A binding site that mixes greasy and charged side chains poses a double problem: the nonpolar surface must be covered closely, yet any charge that loses its water needs a new partner. The site here, on an ATP-binding protein from Croceicoccus, was of this kind. Its helices carried leucines and an isoleucine among acidic residues and an arginine, with a loop alongside.

Target sequence: MPSRSDPFIRVPANLEAVRDLAAWAQGACSDAGVADDIALELELALVEAATNIVVHAMPGDGNADAVGEITCTAHFTADAVRFTLNDDGAPAPAGTFTTATTPADPLAETGRGMAILQLCIDELEYSRANGRNRLELRRRLPAR

The binder was a nanobody, numbered here sequentially along its chain rather than by an antibody scheme.

Starting sequence: EVQLVESGGGLVQAGGSLRLSCVASGITIKKSVLAWYRQPPGNERDWVATILRDKTLYADSVKGRFTVSRDNAKNTLYLQMNSLEPEDTATYYCWDYFYDIWGQGTLVTVSS

Computed backbone of the complex, before any changes:
């Protein structure tokens, strides 16, 4: 098969545009030959990840448009995929992307989205540098 | 007209067991992402467990004590709760991800 460029999308940082990200992810998975049920799981993971970014990047009262866009790159190999999301919004609160197994305060980890992420992906990594948030989601795929 | 209806709550002694049911209509639970949440008195809803096809994930506070299962023929989601503690006292809700709907809840009270 010919080598492919890493798929890329830029969407506005709002909840409505998360649907565009979802559709793009499904198309990227389909083009990469990912089985439909796995592609659905990856789409769910991206929706939850992107929704968390939008919720935490948006100003509380909507006084300013501090974040313009979210970008996402997908990188497919023979046996894995990595989605990398970037934004220049506010830092995610501590614990936003930790697993539901975090023991410090179980009541503080009330996110339905983290359970979906943990069911759908193998590894999640959040970092902040130079005023930018970066979120990586990695999933092993069945060998061909 | 998607609906989720919880039942099976009640008063139980610490160390006891209960099984909650969530009967769905208007959706097929086999194809959905479903979850159990609970709301302790005076607190916000806390995640308990989520099921996606044959995968289930549990909050640490219930892992090993609670088990989620489905009966696709009855379109019903179950929560089996064992070794109940007073801290498990809450109104329990089932939730559907795709429709973003909640049931009305069923109250579980665990006495010491």
């Amino acid at each position: 098969m010919p080598s492919r460029s890493d798929p890329f999308i830029r969407v506005p940082a709002n909840l409505e545009a998360v649907r565009d990200l979802a559709a793009w992810a499904q198309g990227a998975c389909s083009d990469a030959g990912v089985a439909d049920d796995i592609a659905l799981e990856l789409e769910l993971a991206l929706v939850e990840a992107a929704t968390n970014i939008v919720v935490h990047a948006m100003p509380g009262d909507g006084n300013a448009d501090a974040v313009g866009e979210i970008t996402c790159t997908a990188h497919f190999t023979a046996d894995a995929v990595r989605f990398t999301l970037n934004d220049d919004g506010a830092p995610a609160p501590a614990g936003t992307f930790t697993t539901a197994t975090t023991p410090a305060d179980p009541l503080a980890e009330t996110g339905r989205g983290m359970a979906i992420l943990q069911l759908c992906i193998d590894e999640l990594e959040y970092s902040r540098a130079n005023g930018r948030n970066r979120l990586e989601l990695r999933r092993r795929l069945p060998a061909r | 007209e998607v609906q989720l209806v919880e039942s099976g709550g009640g008063l139980v002694q610490a160390g006891g067991s209960l099984r909650l049911s969530c009967v769905a209509s208007g959706i097929t639970i086999k194809k959905s992402v479903l979850a159990w949440y609970r709301q302790p008195p005076g607190n916000e809803r806390d995640w308990v467990a989520t099921i996606l096809r044959d995968k289930t994930l549990y909050a640490d506070s219930v892992k090993g004590r609670f088990t989620v299962s489905r009966d696709n023929a009855k379109n019903t989601l179950y929560l089996q709760m064992n070794s109940l503690e007073p801290e498990d006292t809450a109104t329990y809700y089932c939730w559907d991800y795709f429709y973003d709907i909640w049931g009305q809840g069923t109250l579980v009270t665990v006495s010491s």

All structures and binding outcomes below were computed, and none was measured. Each step mutated the parent sequence, meaning the best design so far, and was compared with it.

The first step changed the binder's leucine 34 to tyrosine in CDR1 and phenylalanine 98 to aspartate in CDR3. The starting design could not be placed reliably on the target, so neither old residue had known partners. Predicted affinity rose, and this variant became the parent sequence. A defined binding mode emerged, although neither new residue held a lasting contact. The benefit may have been indirect, perhaps through loop shape.

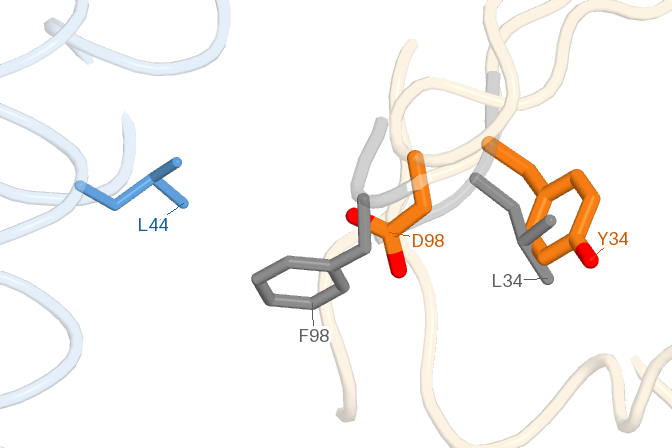
Leucine 34 to tyrosine and phenylalanine 98 to aspartate, with the target's Leu44; in close-ups, old side chains are gray, new ones orange and target residues blue. These views use one predicted model apiece and draw its polar contacts as dashes; only those that persist from model to model count as bonds in the text.

The second step turned lysine 31 to tyrosine and serine 32 to asparagine, at CDR1 positions with no stable hold on the target. Predicted affinity fell sharply. The variant had no dependable placement, a loss that the parent's contacts did not explain.

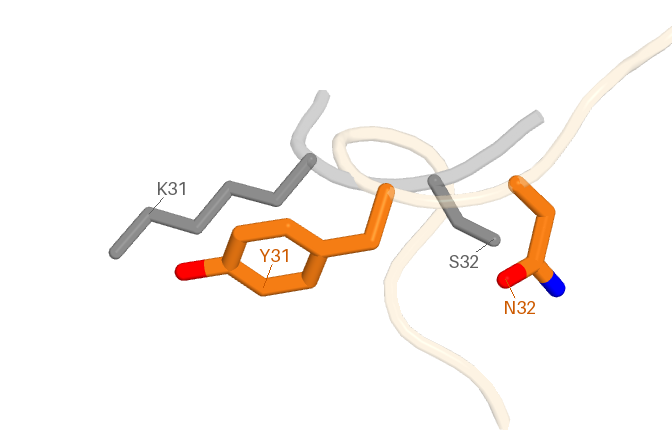
Lysine 31 to tyrosine and serine 32 to asparagine, with no target residue close enough to draw.

Next, lysine 31 to tyrosine was paired with leucine 57 to glutamate. In CDR2, Leu57 had rested against the target's Ala115, Gln118 and Leu119. A large fall in predicted affinity followed, and the binding mode became uncertain. A carboxylate is costly to bury against a mostly nonpolar patch, which may have contributed.

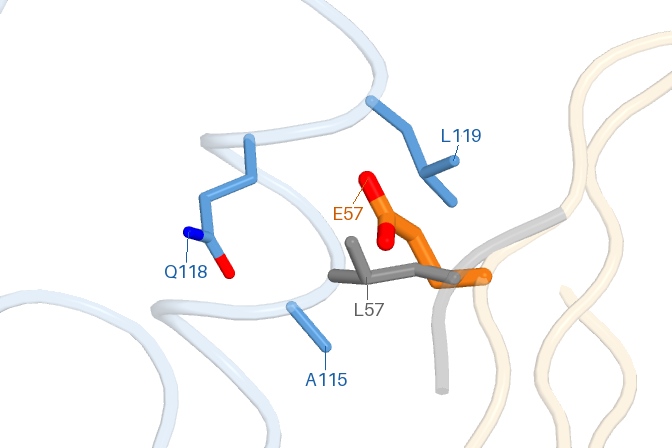
Leucine 57 to glutamate, with the target's Ala115, Gln118 and Leu119.

The fourth step combined lysine 31 to tyrosine with tyrosine 99 to asparagine in CDR3. Neither old residue touched the target consistently. Predicted affinity fell steeply and no clear complex emerged, for reasons the contacts did not reveal.

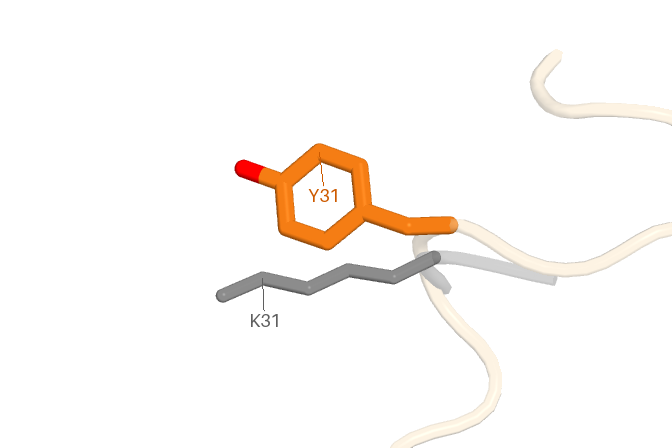
Lysine 31 to tyrosine, with no target residue within drawing range.

In the fifth step, threonine 28 to asparagine accompanied lysine 31 to tyrosine, both at CDR1 positions without lasting partners. Predicted affinity ended far below the parent's, with the binder's position unresolved. Tyr31 was common to these losses, but it had never been tested alone.

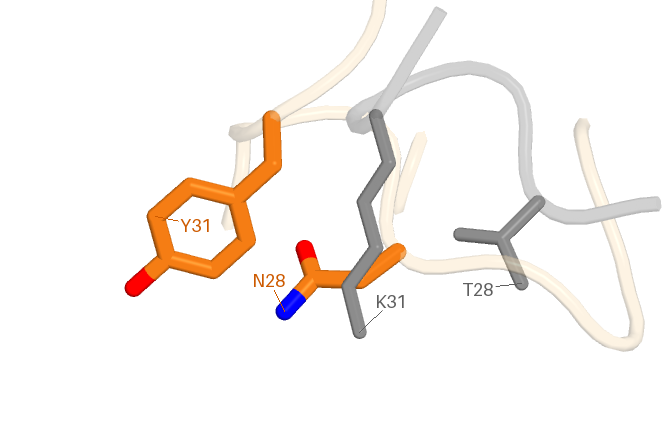
Threonine 28 to asparagine and lysine 31 to tyrosine, with no target residue near enough to show.

The sixth step changed threonine 56 to glutamate and leucine 57 to isoleucine in CDR2. Thr56 had only grazed the target's Leu119, while Leu57 lay against Ala115, Gln118 and Leu119. Predicted affinity fell, and the placement became unreliable. Isoleucine is as greasy as leucine but branches nearer the backbone, so either its shape or the neighboring new charge could have been responsible.

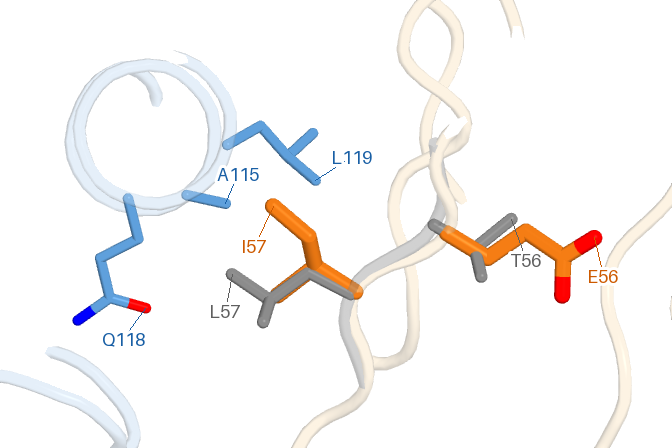
Threonine 56 to glutamate and leucine 57 to isoleucine, with the target's Ala115, Gln118 and Leu119.

Then came leucine 57 to alanine, on that same patch, with aspartate 98 to phenylalanine, where there was no stable contact. The pair lowered predicted affinity and left no settled binding mode. Alanine would cover less of the patch, while Phe98 undid part of the first step; either could have mattered.

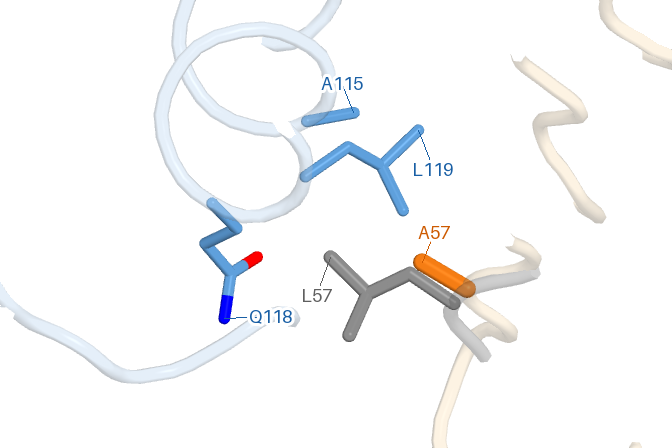
Leucine 57 to alanine, with the target's Ala115, Gln118 and Leu119.

The eighth step made leucine 57 to tyrosine and tyrosine 97 to isoleucine. Besides Leu57's patch, this involved CDR3, where Tyr97 lay against the target's Leu44, Glu48 and Ile116 and hydrogen-bonded to Glu48. Predicted affinity fell a long way, and the complex was poorly defined. Isoleucine could not supply that hydrogen bond, and a ring at 57 may have fitted badly.

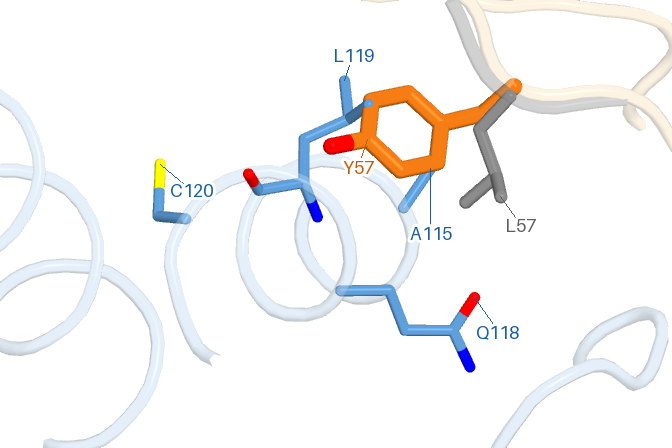
Leucine 57 to tyrosine, with the target's Ala115, Gln118, Leu119 and Cys120.

The ninth step changed arginine 53 to asparagine and lysine 55 to arginine. Both old CDR2 residues formed salt bridges with the target's Glu41. Lys55 also leaned on the target's Leu119, hydrogen-bonded to its backbone and sat near the like-charged Arg139. Predicted affinity fell, with no reliable placement. Asparagine removed a charge facing an acid, and the bulkier arginine may have suited Lys55's niche less well.

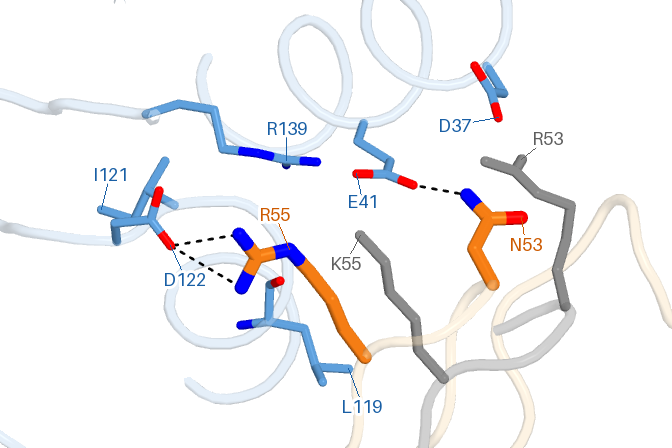
Arginine 53 to asparagine and lysine 55 to arginine, with target residues including Asp37, Glu41, Leu119 and Arg139.

In the tenth step, leucine 52 to lysine joined arginine 53 to asparagine. Leu52, in CDR2, had brushed the target's Leu44, Leu119 and Cys120, while Arg53 paired with Glu41. The fall in predicted affinity was large, and the binding mode dissolved. Net charge was preserved, but a positive group had moved from an acidic partner toward nonpolar surroundings, probably a poor trade.

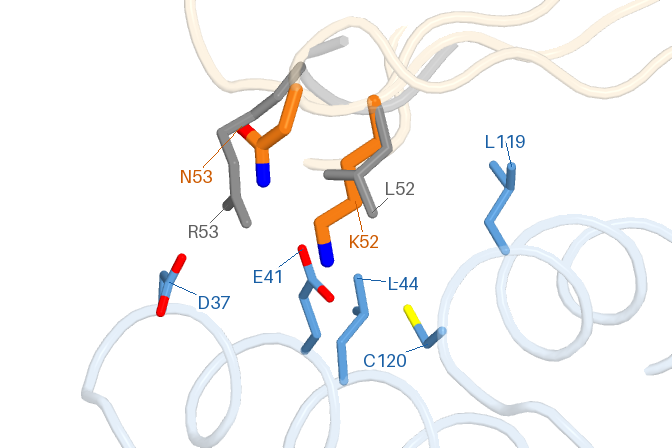
Leucine 52 to lysine and arginine 53 to asparagine, with the target's Asp37, Glu41, Leu44, Leu119 and Cys120.

The eleventh step changed leucine 52 to asparagine and tyrosine 97 to histidine, the residues respectively skimming the target's Leu119 region and bonding to its Glu48. Predicted affinity fell heavily, leaving no trustworthy complex. Both replacements offered less nonpolar surface, and the shorter histidine may not have reached the acid.

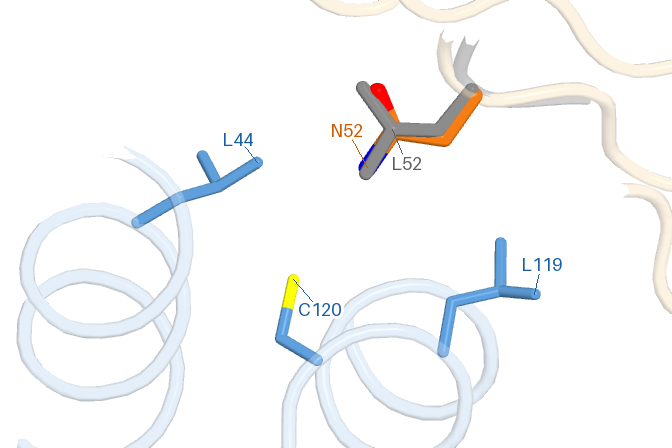
Leucine 52 to asparagine, with the target's Leu44, Leu119 and Cys120.

Leucine 57 to tryptophan came next, with alanine 59 to serine. Leu57 covered the target's Ala115, Gln118 and Leu119, and Ala59, also in CDR2, just reached Thr102 on the target's loop. Predicted affinity fell far, and the binder found no clear position. The bulky indole may have crowded the patch, though the serine could not be excluded.

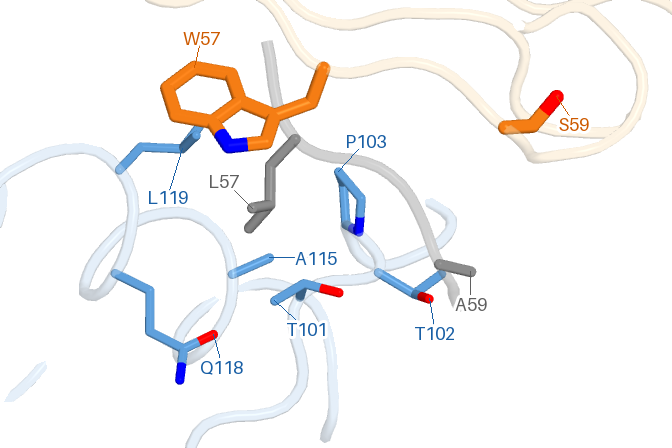
Leucine 57 to tryptophan and alanine 59 to serine, with target residues including Thr102, Ala115, Gln118 and Leu119.

The thirteenth step made lysine 55 to tyrosine and tyrosine 97 to asparagine. Lys55 had linked the target's Glu41 and Leu119, and Tyr97 had engaged Leu44, Glu48 and Ile116. Predicted affinity fell and the placement was uncertain, plausibly because a salt bridge and a well-seated ring were removed together.

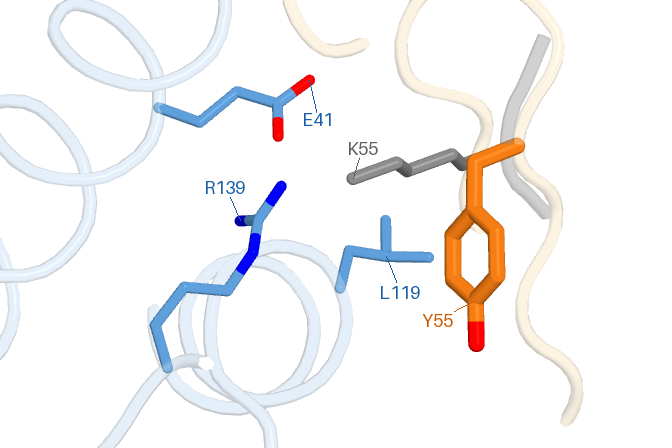
Lysine 55 to tyrosine, with the target's Glu41, Leu119 and Arg139.

The fourteenth step paired isoleucine 29 to valine in CDR1 with aspartate 98 to phenylalanine. Neither old residue had a persistent target partner. There was a fall in predicted affinity, and no defined complex. The contacts offered no explanation, although both returns to Phe98 had now accompanied losses.

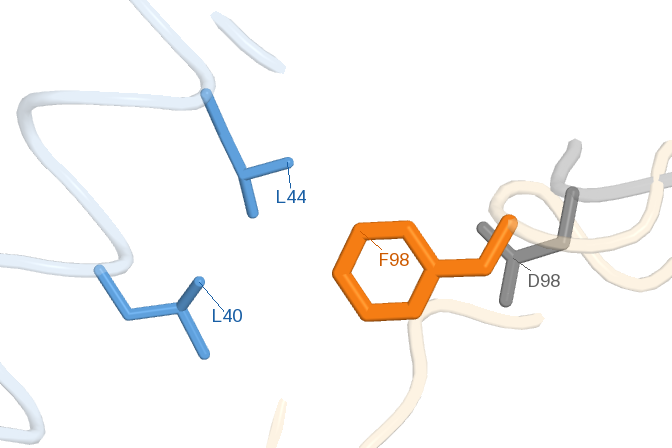
Aspartate 98 to phenylalanine, with the target's Leu40 and Leu44.

The fifteenth step paired isoleucine 29 to asparagine with lysine 31 to tyrosine, again at positions without lasting target contacts. Predicted affinity rose sharply, and the variant became the parent sequence. Tyr31 lay against the target's Leu40, Glu43 and Leu44 and hydrogen-bonded to Glu43, a natural job for a ring with a polar tip. The binder's Lys30 gained contact with Leu40 and a salt bridge to Glu43, and its Leu52 settled onto Leu119. Asn29 held no stable contact. Since Tyr31 had fared badly with other partners, Asn29 may have let CDR1 present it differently, but neither mutation was isolated.

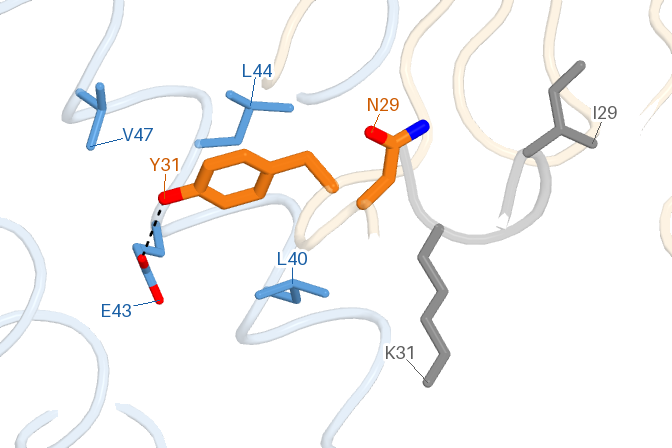
Isoleucine 29 to asparagine and lysine 31 to tyrosine, with the target's Leu40, Glu43, Leu44 and Val47.

The sixteenth step changed tyrosine 31 to leucine and tyrosine 97 to phenylalanine. Each old ring combined nonpolar contact with a hydrogen bond, to the target's Glu43 and Glu48 respectively. Predicted affinity fell steeply, and the binding mode was lost. Both replacements were greasy but lacked a hydroxyl, suggesting that nonpolar bulk alone was insufficient at one or both positions.

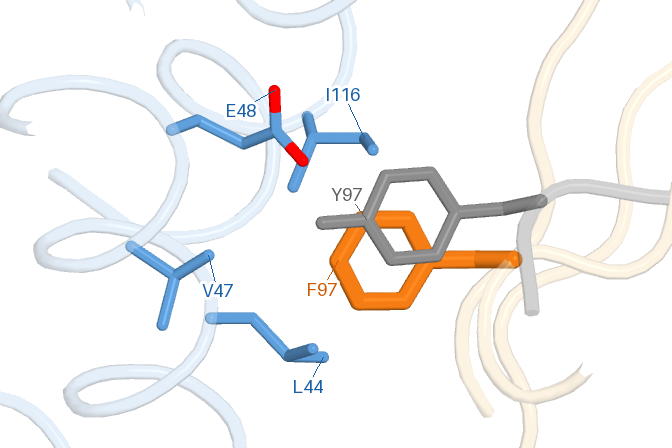
Tyrosine 97 to phenylalanine, with the target's Leu44, Val47, Glu48 and Ile116.

The seventeenth step made tyrosine 31 to glutamate and alanine 59 to leucine. Tyr31 had covered the target's Leu40, Glu43 and Leu44, while Ala59 now grazed Thr101. Predicted affinity took a large fall. Glu31 kept only Leu40, and Leu59 merely brushed Thr101 and Thr102. The binder's Lys30 lost its contacts, and its Lys55 replaced Leu52 in resting against the target's Glu41. Repulsion between Glu31 and the target's Glu43 may have displaced CDR1.

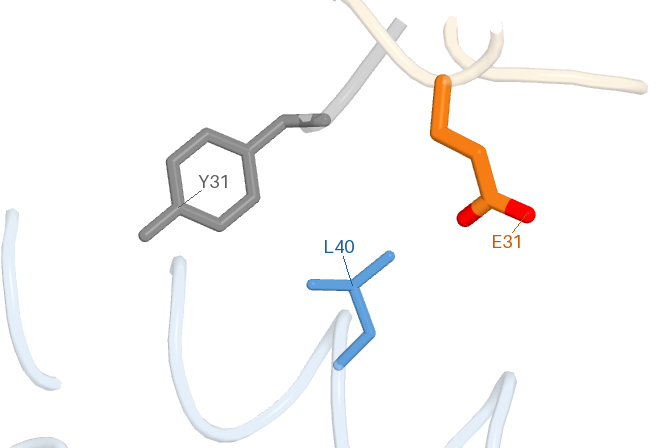
Tyrosine 31 to glutamate, with the target's Leu40.

The eighteenth step changed tyrosine 31 to arginine and leucine 57 to arginine, at the target's Glu43 and Leu119 patches respectively. Predicted affinity fell greatly. Arg31 touched Leu40 and formed a salt bridge with Glu43, but gave up Leu44. Arg57 lay against Thr101, Gln118 and Leu119, hydrogen-bonding to Gln118 and the Thr101 backbone, but left Ala115. The binder's Trp95 gained the target's Ile116, yet Lys30 lost its contacts and Lys55 its backbone hydrogen bond. The new polar bonds apparently did not repay what they displaced.

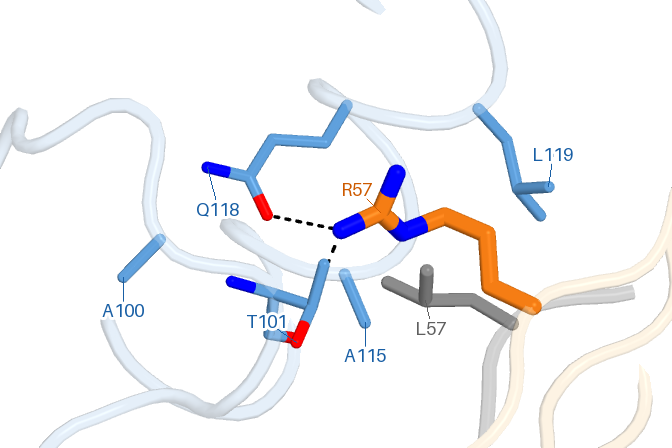
Leucine 57 to arginine, with the target's Ala100, Thr101, Ala115, Gln118 and Leu119.

The best design was therefore that of the fifteenth step, carrying Asn29, Tyr31, Tyr34 and Asp98. Its modelled interface was well defined, and its predicted affinity lay far above that of the start.

Final sequence: EVQLVESGGGLVQAGGSLRLSCVASGITNKYSVYAWYRQPPGNERDWVATILRDKTLYADSVKGRFTVSRDNAKNTLYLQMNSLEPEDTATYYCWDYDYDIWGQGTLVTVSS

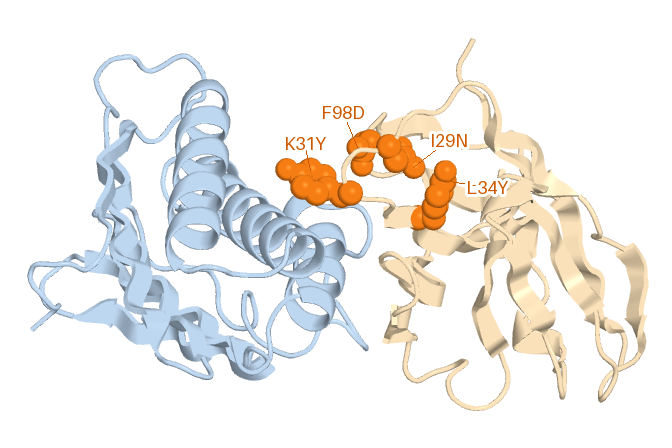
The final complex, with the target pale blue, the binder pale orange and side chains that differ from the start as orange spheres.

The predictions favored tyrosines at binder positions 31 and 97, covering the target's Leu40, Leu44 and Ile116 while hydrogen-bonding to Glu43 and Glu48. Tyr31 succeeded only alongside Asn29. They favored positive side chains facing the target's acids: Lys30 at Glu43, Arg53 at Asp37 and Glu41, and Lys55 at Glu41. Around the target's Leu119, they favored leucines at 52 and 57.

Other contacts were never varied. The binder's Val33 met the target's Ile116, Thr50 met Leu119, and Trp95 and Asp100 engaged Arg112. Framework residues Tyr37, Arg45, Trp47 and Trp102 held the target's loop, including Thr101, Pro106 and Leu107.

Because mutations came in pairs, the warnings remained inferences. The predictions argued against replacing either tyrosine, removing the positive charges at 53 and 55, restoring Phe98, making 52 polar, or changing the size, shape or charge of Leu57.